# Redesigning a minibinder for a fungal WD-like domain

The target is a WD-like domain-containing protein from Sordariomycetes.

Target sequence: MKLNAIIPLLAWSASAAVIKPDSDTVVLGRRDTYTCNTAHYPSNPNDCNGLYEDIASGTAYANLETASPRTLRRGTCFVSWSDNVVGHSRDLLPYIFNLRNSCIFGQRKSGIVKDVHLYGQSKATAICLSNRGTGCRN

Starting binder: MSEAERKLAELERLIYERLAEVSGNKSIGEAMMKLGGSPEQRAWRLRQYAEFLPEFEQEVAEVEAELAAE

Computed backbone of the complex, before any changes:
Amino acid sequence: MKLNAIIPLLAWSASAAVIKPDSDTVVLGRRDTYTCNTAHYPSNPNDCNGLYEDIASGTAYANLETASPRTLRRGTCFVSWSDNVVGHSRDLLPYIFNLRNSCIFGQRKSGIVKDVHLYGQSKATAICLSNRGTGCRN
Amino acid sequence: MSEAERKLAELERLIYERLAEVSGNKSIGEAMMKLGGSPEQRAWRLRQYAEFLPEFEQEVAEVEAELAAE
Repeated sequence: MKLNAIIPLLAWSASAAVIKPDSDTVVLGRRDTYTCNTAHYPSNPNDCNGLYEDIASGTAYANLETASPRTLRRGTCFVSWSDNVVGHSRDLLPYIFNLRNSCIFGQRKSGIVKDVHLYGQSKATAICLSNRGTGCRN
Repeated sequence: MSEAERKLAELERLIYERLAEVSGNKSIGEAMMKLGGSPEQRAWRLRQYAEFLPEFEQEVAEVEAELAAE
């Protein structure tokens, strides 16, 4: 059961002397895949910094499984997720961080990460960081 | 609290302090420390940041291995 998850992680770790994260594609040993997109870029990209802070502090909150709509916003920046996965909105923070750095600031594009598996569950979700709270699809 | 859990807590403090410095907001580090969860969930969370913070990669791997050994 957990043997497959442990084995790929250990093998990935052993072969992952790779020192850099990918900017907009698959990272070694991960299932999730990052893509930056030219559409739906926030008109004030610094709002994505504020959104991160709002979620981290608890000023913005969602239960990822029950929220409707599946989004949180600050100004022109939205994080959204495609599926009813078990989780707290703070579980999105590493993905927001990476999408912000790689896509929003790194390429001046919106971003999506697909096939995200939050801790302890087999159900996957996409996570989008963009100027819209809809249309995030895995 | 086990030694692996103590190391996890110390590593959480280091990583979240680094994230607070990068974002320019020290209160974020304090909020992140309060997220909670099992030791395994907390280690999983740090793993997601290690992709961006390669200076912590080895320490995260060590904590993951120690938690798995318990």

All structures and outcomes here are computed, and none is measured in the lab.

1. Q: Binder E40, in helix 3, rests against target Y119, while E64, in helix 4, has no lasting contact. Assume E40R+E64R is introduced. Is binding predicted to drop? A: Yes, sharply. The design has no reliable placement on the target. Reversing two charges may upset the electrostatics, but the starting design remains the working design with the cause unresolved.

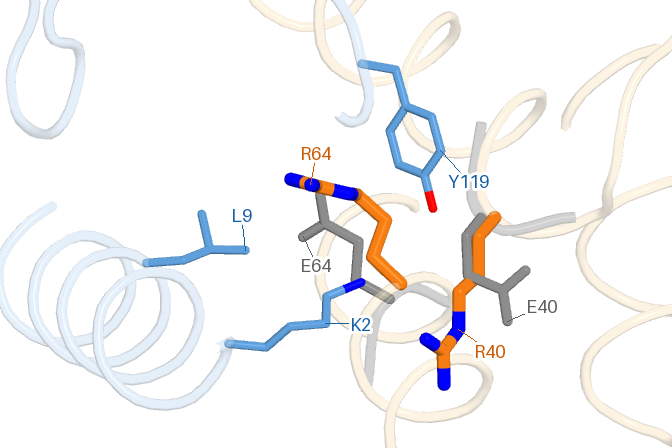
E40R+E64R overlaid on the earlier pose near target K2, L9 and Y119, with old side chains gray, new ones orange and target residues blue. In every panel, a dashed line is a polar contact in that particular model; the discussion ignores those that don't recur across predictions.

2. Q: Binder L35, in helix 2, leans on target R90, and E51, in helix 3, touches target V27 and salt-bridges R30. Which way does L35A+E51Q move predicted binding? A: Far upward, making this the working design. The pose shifts, and A35's backbone hydrogen-bonds to target R90. Q51 hydrogen-bonds through its backbone to target R31, and also to both the backbone and side chain of D32. A neutral amide plausibly suits that aspartate better than another acid. Elsewhere, binder S27 gains a hydrogen bond to target E53.

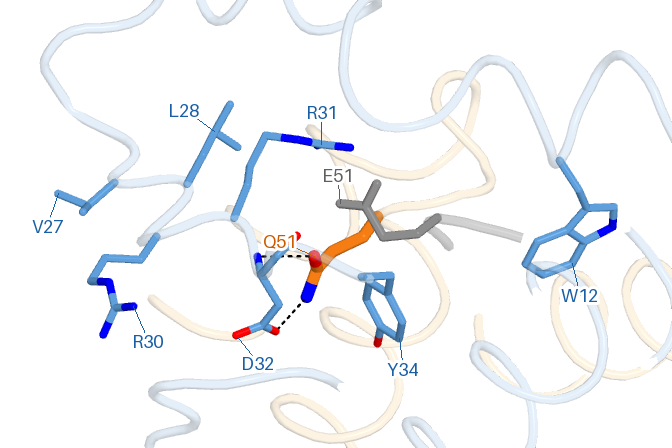
E51Q beside target R30, R31 and D32.

3. Q: Binder M32, in helix 2, touches target Y52 and F97. Binder Y49, in helix 3, hydrogen-bonds to that Y52 and lies against P94 and F97. Does M32E+Y49F hold the target more firmly than the working design? A: No, far less firmly, by prediction. F49 keeps the nonpolar contacts but cannot make the hydrogen bond, and E32 sits against target L93. Both the missing hydroxyl and a charge on a greasy surface could hurt.

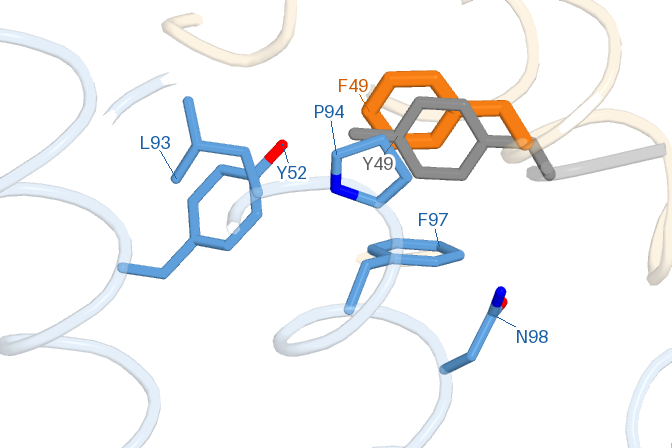
Y49F among target Y52, L93, P94 and F97.

4. Q: Binder Q51 bonds with target R31 and D32, and E57, in helix 4, salt-bridges R31. If only predicted improvements make the budget, does Q51N+E57I qualify? A: It doesn't; predicted binding falls steeply. N51 rests against target R30 without the hydrogen bonds, and I57 makes no lasting contact. Asparagine is probably too short, and isoleucine has no charge to offer the arginine.

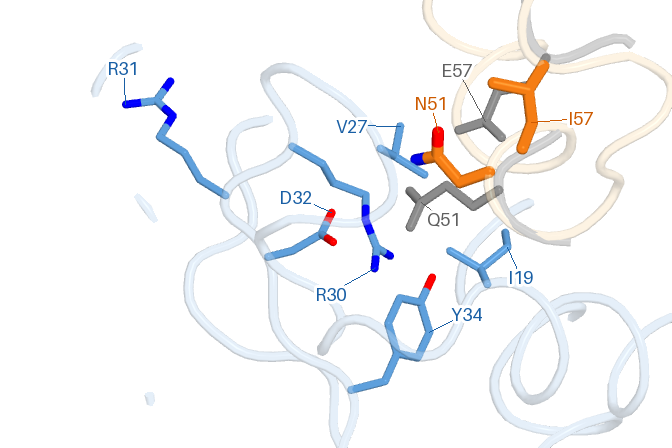
Q51N+E57I near target R30, R31 and D32.

5. Q: Binder W44, in helix 3, nestles against target D91, Y95, L118 and Y119, while A61, in helix 4, grazes V27 and L28. Suppose W44R+A61V is present. Is this a poorer binder? A: Yes, a much poorer one is predicted, with no dependable pose. A flexible, charged arginine is likely a bad substitute for a broad ring in this mostly hydrophobic patch, though V61 may contribute.

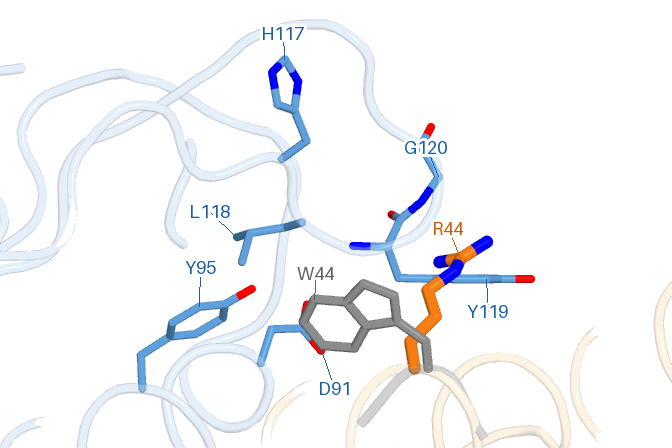
W44R overlaid on the earlier pose, near target D91, Y95, L118 and Y119.

6. Q: In helix 2, binder I28 touches target N49, Y52, F97 and R100, and A35's backbone bonds to R90. Does I28V+A35S cost any binding? A: Yes, some is predicted to be lost. V28 reaches only target F97, and S35 merely brushes R90 and L93. The smaller valine probably underfills the space that isoleucine occupies.

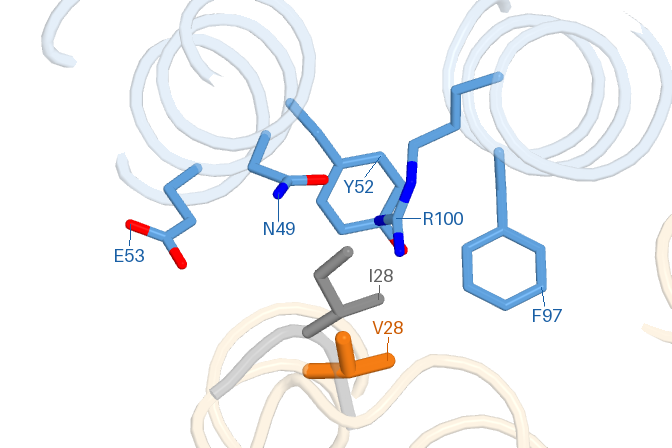
I28V near target N49, Y52, F97 and R100.

7. Q: Binder E21, in helix 1, has no lasting target contact, and R47, in helix 3, skims target L28 and R30. With E21T+R47K, is binding predicted to drop? A: No, it is predicted to rise, and this becomes the working design. Neither new residue holds a steady contact, and binder I28 loses touch with target R100, so the contacts don't explain the gain.

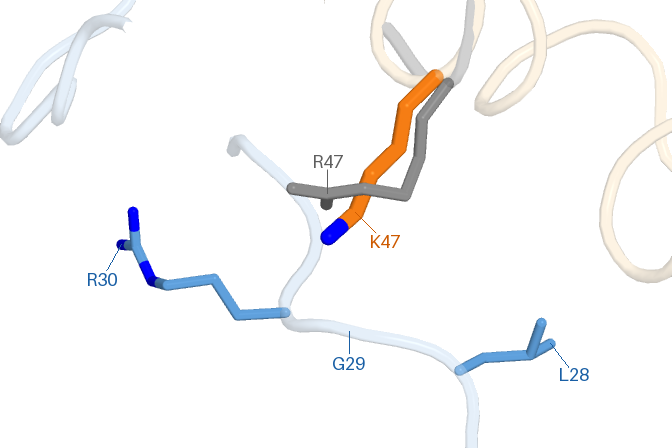
R47K near target L28, G29 and R30.

8. Q: Binder L19, in helix 1, meets target F97, while E57 touches target L28 and salt-bridges R31. In which direction does L19M+E57R take binding? A: Steeply downward, in the prediction. M19 still meets F97, but R57 puts a positive charge near target R31. Trading attraction for repulsion is the likeliest cause, consistent with the lost salt bridge in design 4.

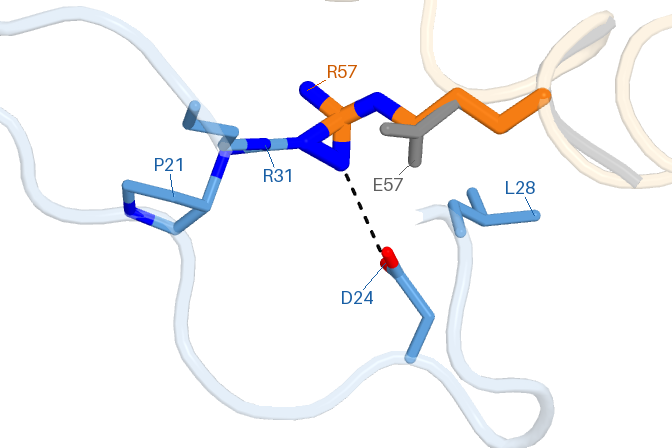
E57R near target L28 and R31, with the old binder overlaid on the new pose.

9. Q: In helix 3, binder R45 touches target P94 and sits near the like-charged R90, while F52 lies against target Y34 and N98. Is the target held more firmly with R45K+F52W? A: No, the predicted hold is much weaker. The pose shifts, and K45 only grazes target D91 and P94. W52 gains a hydrogen bond to target N98 but leaves Y34, so the larger ring may fit less well.

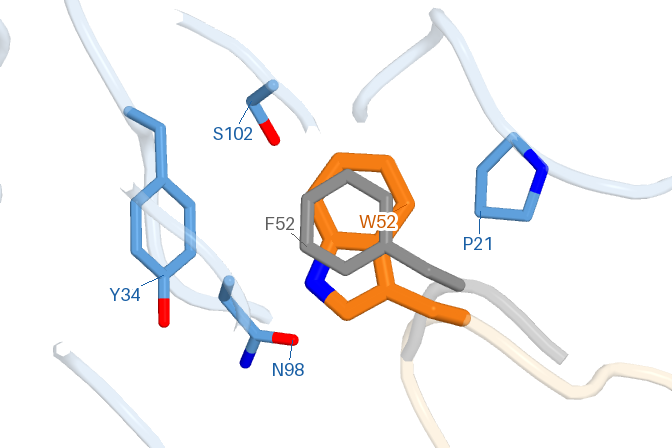
F52W near target Y34 and N98.

10. Q: Binder K47 has no steady partner, and A61 just brushes target V26. Does K47R+A61F earn a place on a budget reserved for improvements? A: It doesn't; predicted binding goes down. The pose shifts, F61 settles against target L28, and R47 finds no lasting partner. The bulky ring may nudge the binder aside, or the loss may come from undoing part of design 7.

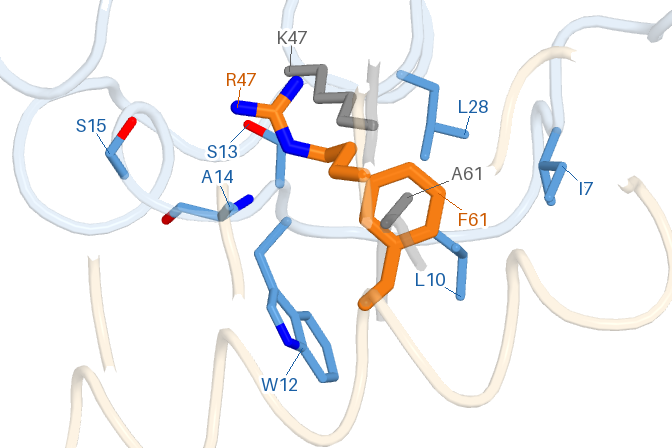
A61F+K47R with nearby target residues, including W12 and L28.

11. Q: Binder Q41, in helix 3, touches target Y119, and F52 touches Y34 and N98. Would Q41L+F52Y make a poorer binder? A: Yes, far poorer, according to the prediction. L41 keeps its contact, but the pose shifts and binder E40 comes off Y119. The new tyrosine retains target N98 and loses Y34, as tryptophan does, hinting that the site has little room beyond phenylalanine.

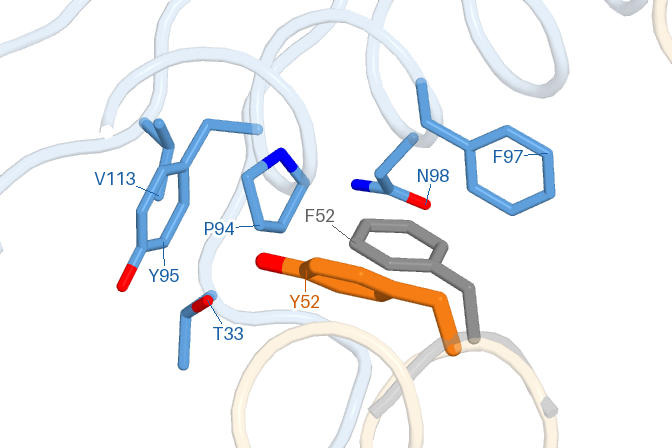
F52Y near target F97 and N98, with the old binder overlaid on the new pose.

12. Q: Binder Q48, in helix 3, touches target P94, hydrogen-bonds to Y95 and bonds through its backbone to N98. F52 sits against target Y34 and N98. Does Q48Y+F52Y cost us anything? A: Yes, a great deal of predicted binding. No trustworthy pose emerges. Two enlarged side chains one helical turn apart may crowd the center of the interface.

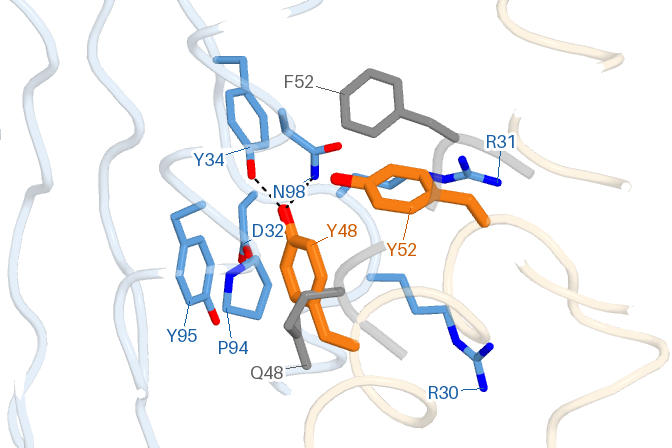
Q48Y+F52Y near target Y34, P94, Y95 and N98.

13. Q: Binder Y49 engages target Y52, P94 and F97, and Q51 bonds with R31 and D32. Assume Y49V+Q51E is introduced. Is binding predicted to drop? A: Yes, heavily, and the binder's position becomes uncertain. Valine lacks tyrosine's reach and hydroxyl, while glutamate would bring a negative charge to target D32. Either could be responsible.

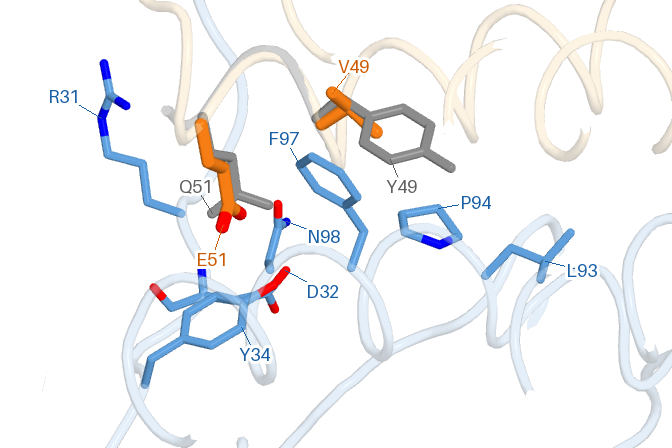
Q51E+Y49V overlaid on the earlier pose, near target R31, D32, P94 and F97.

14. Q: Again, binder Y49 meets target Y52, P94 and F97, and Q51 meets R31 and D32. Which way does Y49A+Q51E send binding? A: Far downward, the prediction says, with no credible pose. Alanine would leave the tyrosine's space largely empty. Since this design and the previous one share Q51E, they cannot separate the two positions' effects.

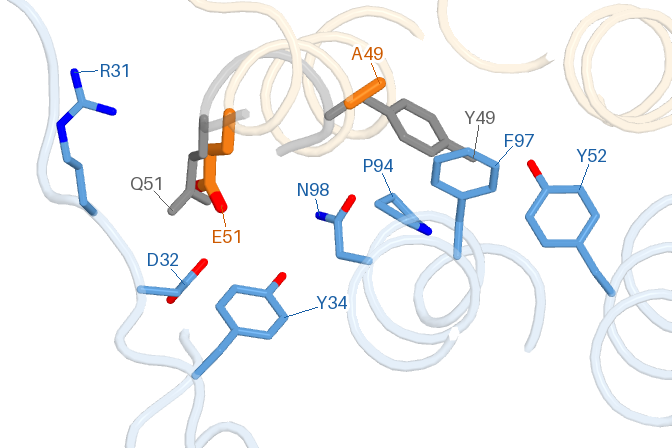
Q51E+Y49A overlaid on the earlier pose, near target R31, D32, Y52 and F97.

15. Q: Binder W44 spans target D91, Y95, L118 and Y119, and Q51 bonds with R31 and D32. Does W44Y+Q51N grip more firmly than the working design? A: No, the predicted grip is much looser. Y44 keeps target L118 and Y119 and hydrogen-bonds to the backbone of H117, but gives up D91 and Y95. N51 only skims target R30 and R31. Both replacements appear too small to reach the original partners.

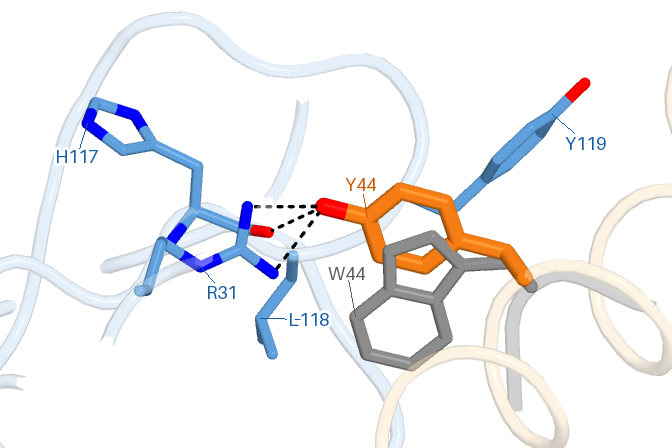
W44Y near target H117, L118 and Y119, with the old binder overlaid on the new pose.

16. Q: Binder A35's backbone bonds to target R90, and Y49 bonds to target Y52 while touching P94 and F97. If we pay only for gains, does A35L+Y49F qualify? A: It doesn't; predicted binding drops a long way. L35 and F49 keep touching R90 and the P94/F97 patch, respectively, but both hydrogen bonds vanish. Binder I28 and A31 also lose contacts. As in design 3, the tyrosine hydroxyl may be helping to seat the binder.

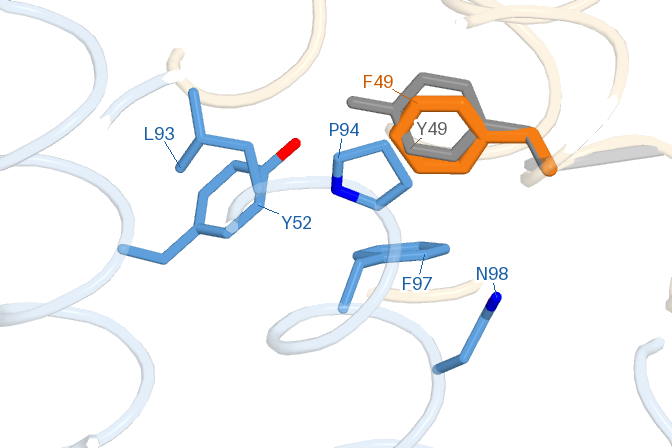
Y49F near target Y52, P94 and F97, with the old binder overlaid on the new pose.

17. Q: Binder N25, in a loop, brushes target N49 and E53, while Q48 engages P94, Y95 and N98. Suppose N25T+Q48L is present. Is the binder poorer for it? A: Yes, it is predicted to be much poorer, and it cannot be placed reliably. Leucine cannot replace glutamine's hydrogen bond to target Y95, though threonine might also disturb the loop.

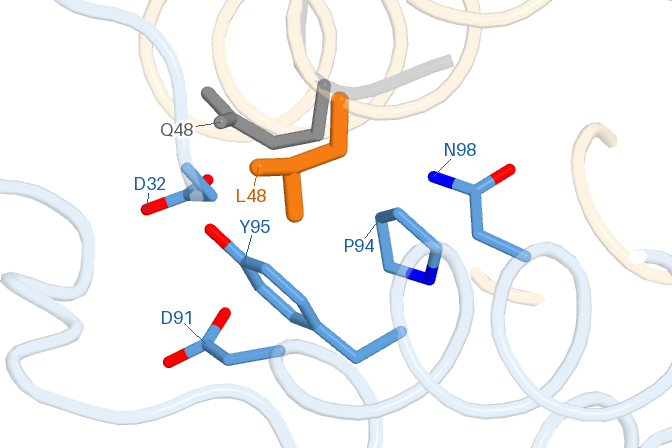
Q48L overlaid on the earlier pose, near target P94, Y95 and N98.

18. Q: Binder V22, in helix 1, has no lasting contact, and M32 touches target Y52 and F97. Does V22I+M32A cost any binding? A: No, it gains predicted binding and becomes the working design. I22 reaches target F97, while A32 keeps only Y52. Binder Y49 adds target L93, and binder S23 lets go of F97. The longer isoleucine plausibly covers F97 where methionine withdraws.

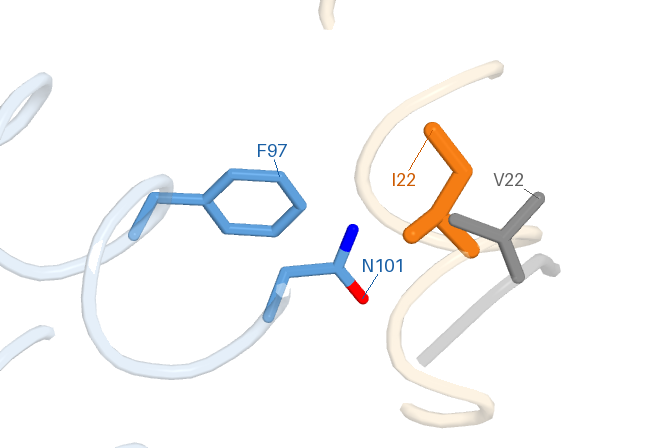
V22I near target F97 and N101.

19. Q: Binder A35's backbone bonds to target R90, and E40 rests against Y119. With A35L+E40L, is binding predicted to drop? A: No, it is predicted to stay about level, so the working design stands. L35 trades the hydrogen bond for contact with target A56 and L93, and L40 still touches Y119. Gains and losses may cancel. This tolerance for leucine hints that E51Q matters more in design 2, and Y49F more in design 16.

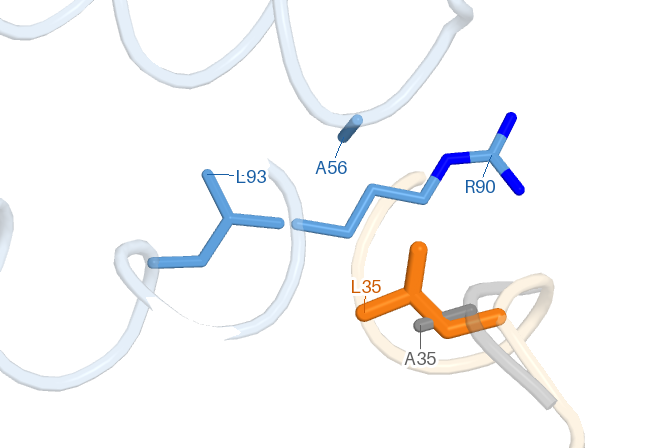
A35L near target A56, R90 and L93, with the old binder overlaid on the new pose.

The best overall is design 18, which carries E21T+V22I+M32A+L35A+R47K+E51Q. It is predicted to bind far better than the start, with a confidently modelled interface.

Final binder: MSEAERKLAELERLIYERLATISGNKSIGEAAMKAGGSPEQRAWRLKQYAQFLPEFEQEVAEVEAELAAE

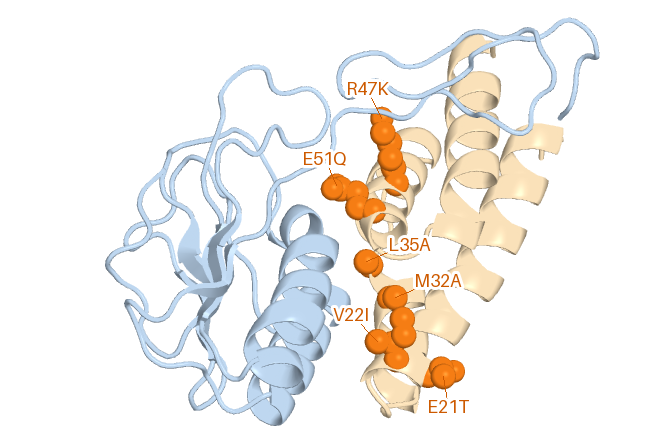
The final complex, with the target pale blue, the binder pale orange and side chains that differ from the start as orange spheres.

What does this target want? Changes come in pairs, so each position's role is an inference, but the predictions favor a well-preserved helix 3. That means a broad tryptophan at 44 for target Y95, L118 and Y119, a glutamine at 48 to bond with Y95, and a tyrosine at 49 to bond with target Y52 while covering P94 and F97. Position 51 favors glutamine, neutral and long enough to reach target D32, and position 52 favors phenylalanine against Y34 and N98.

Around that helix, the predictions favor hydrophobic L19, I22 and I28 against target F97, with a small alanine at 32. Binder S27 supplies a polar partner for target E53, and an acid at 57 suits R31. Position 35 appears to accept alanine or leucine.

They disfavor shrinking binder residues 28, 44, 49 or 51, enlarging 52, and removing the hydrogen-bonding groups at 48 or 49. They also argue against an acid at 32 or 51, and against arginine at 44 or 57.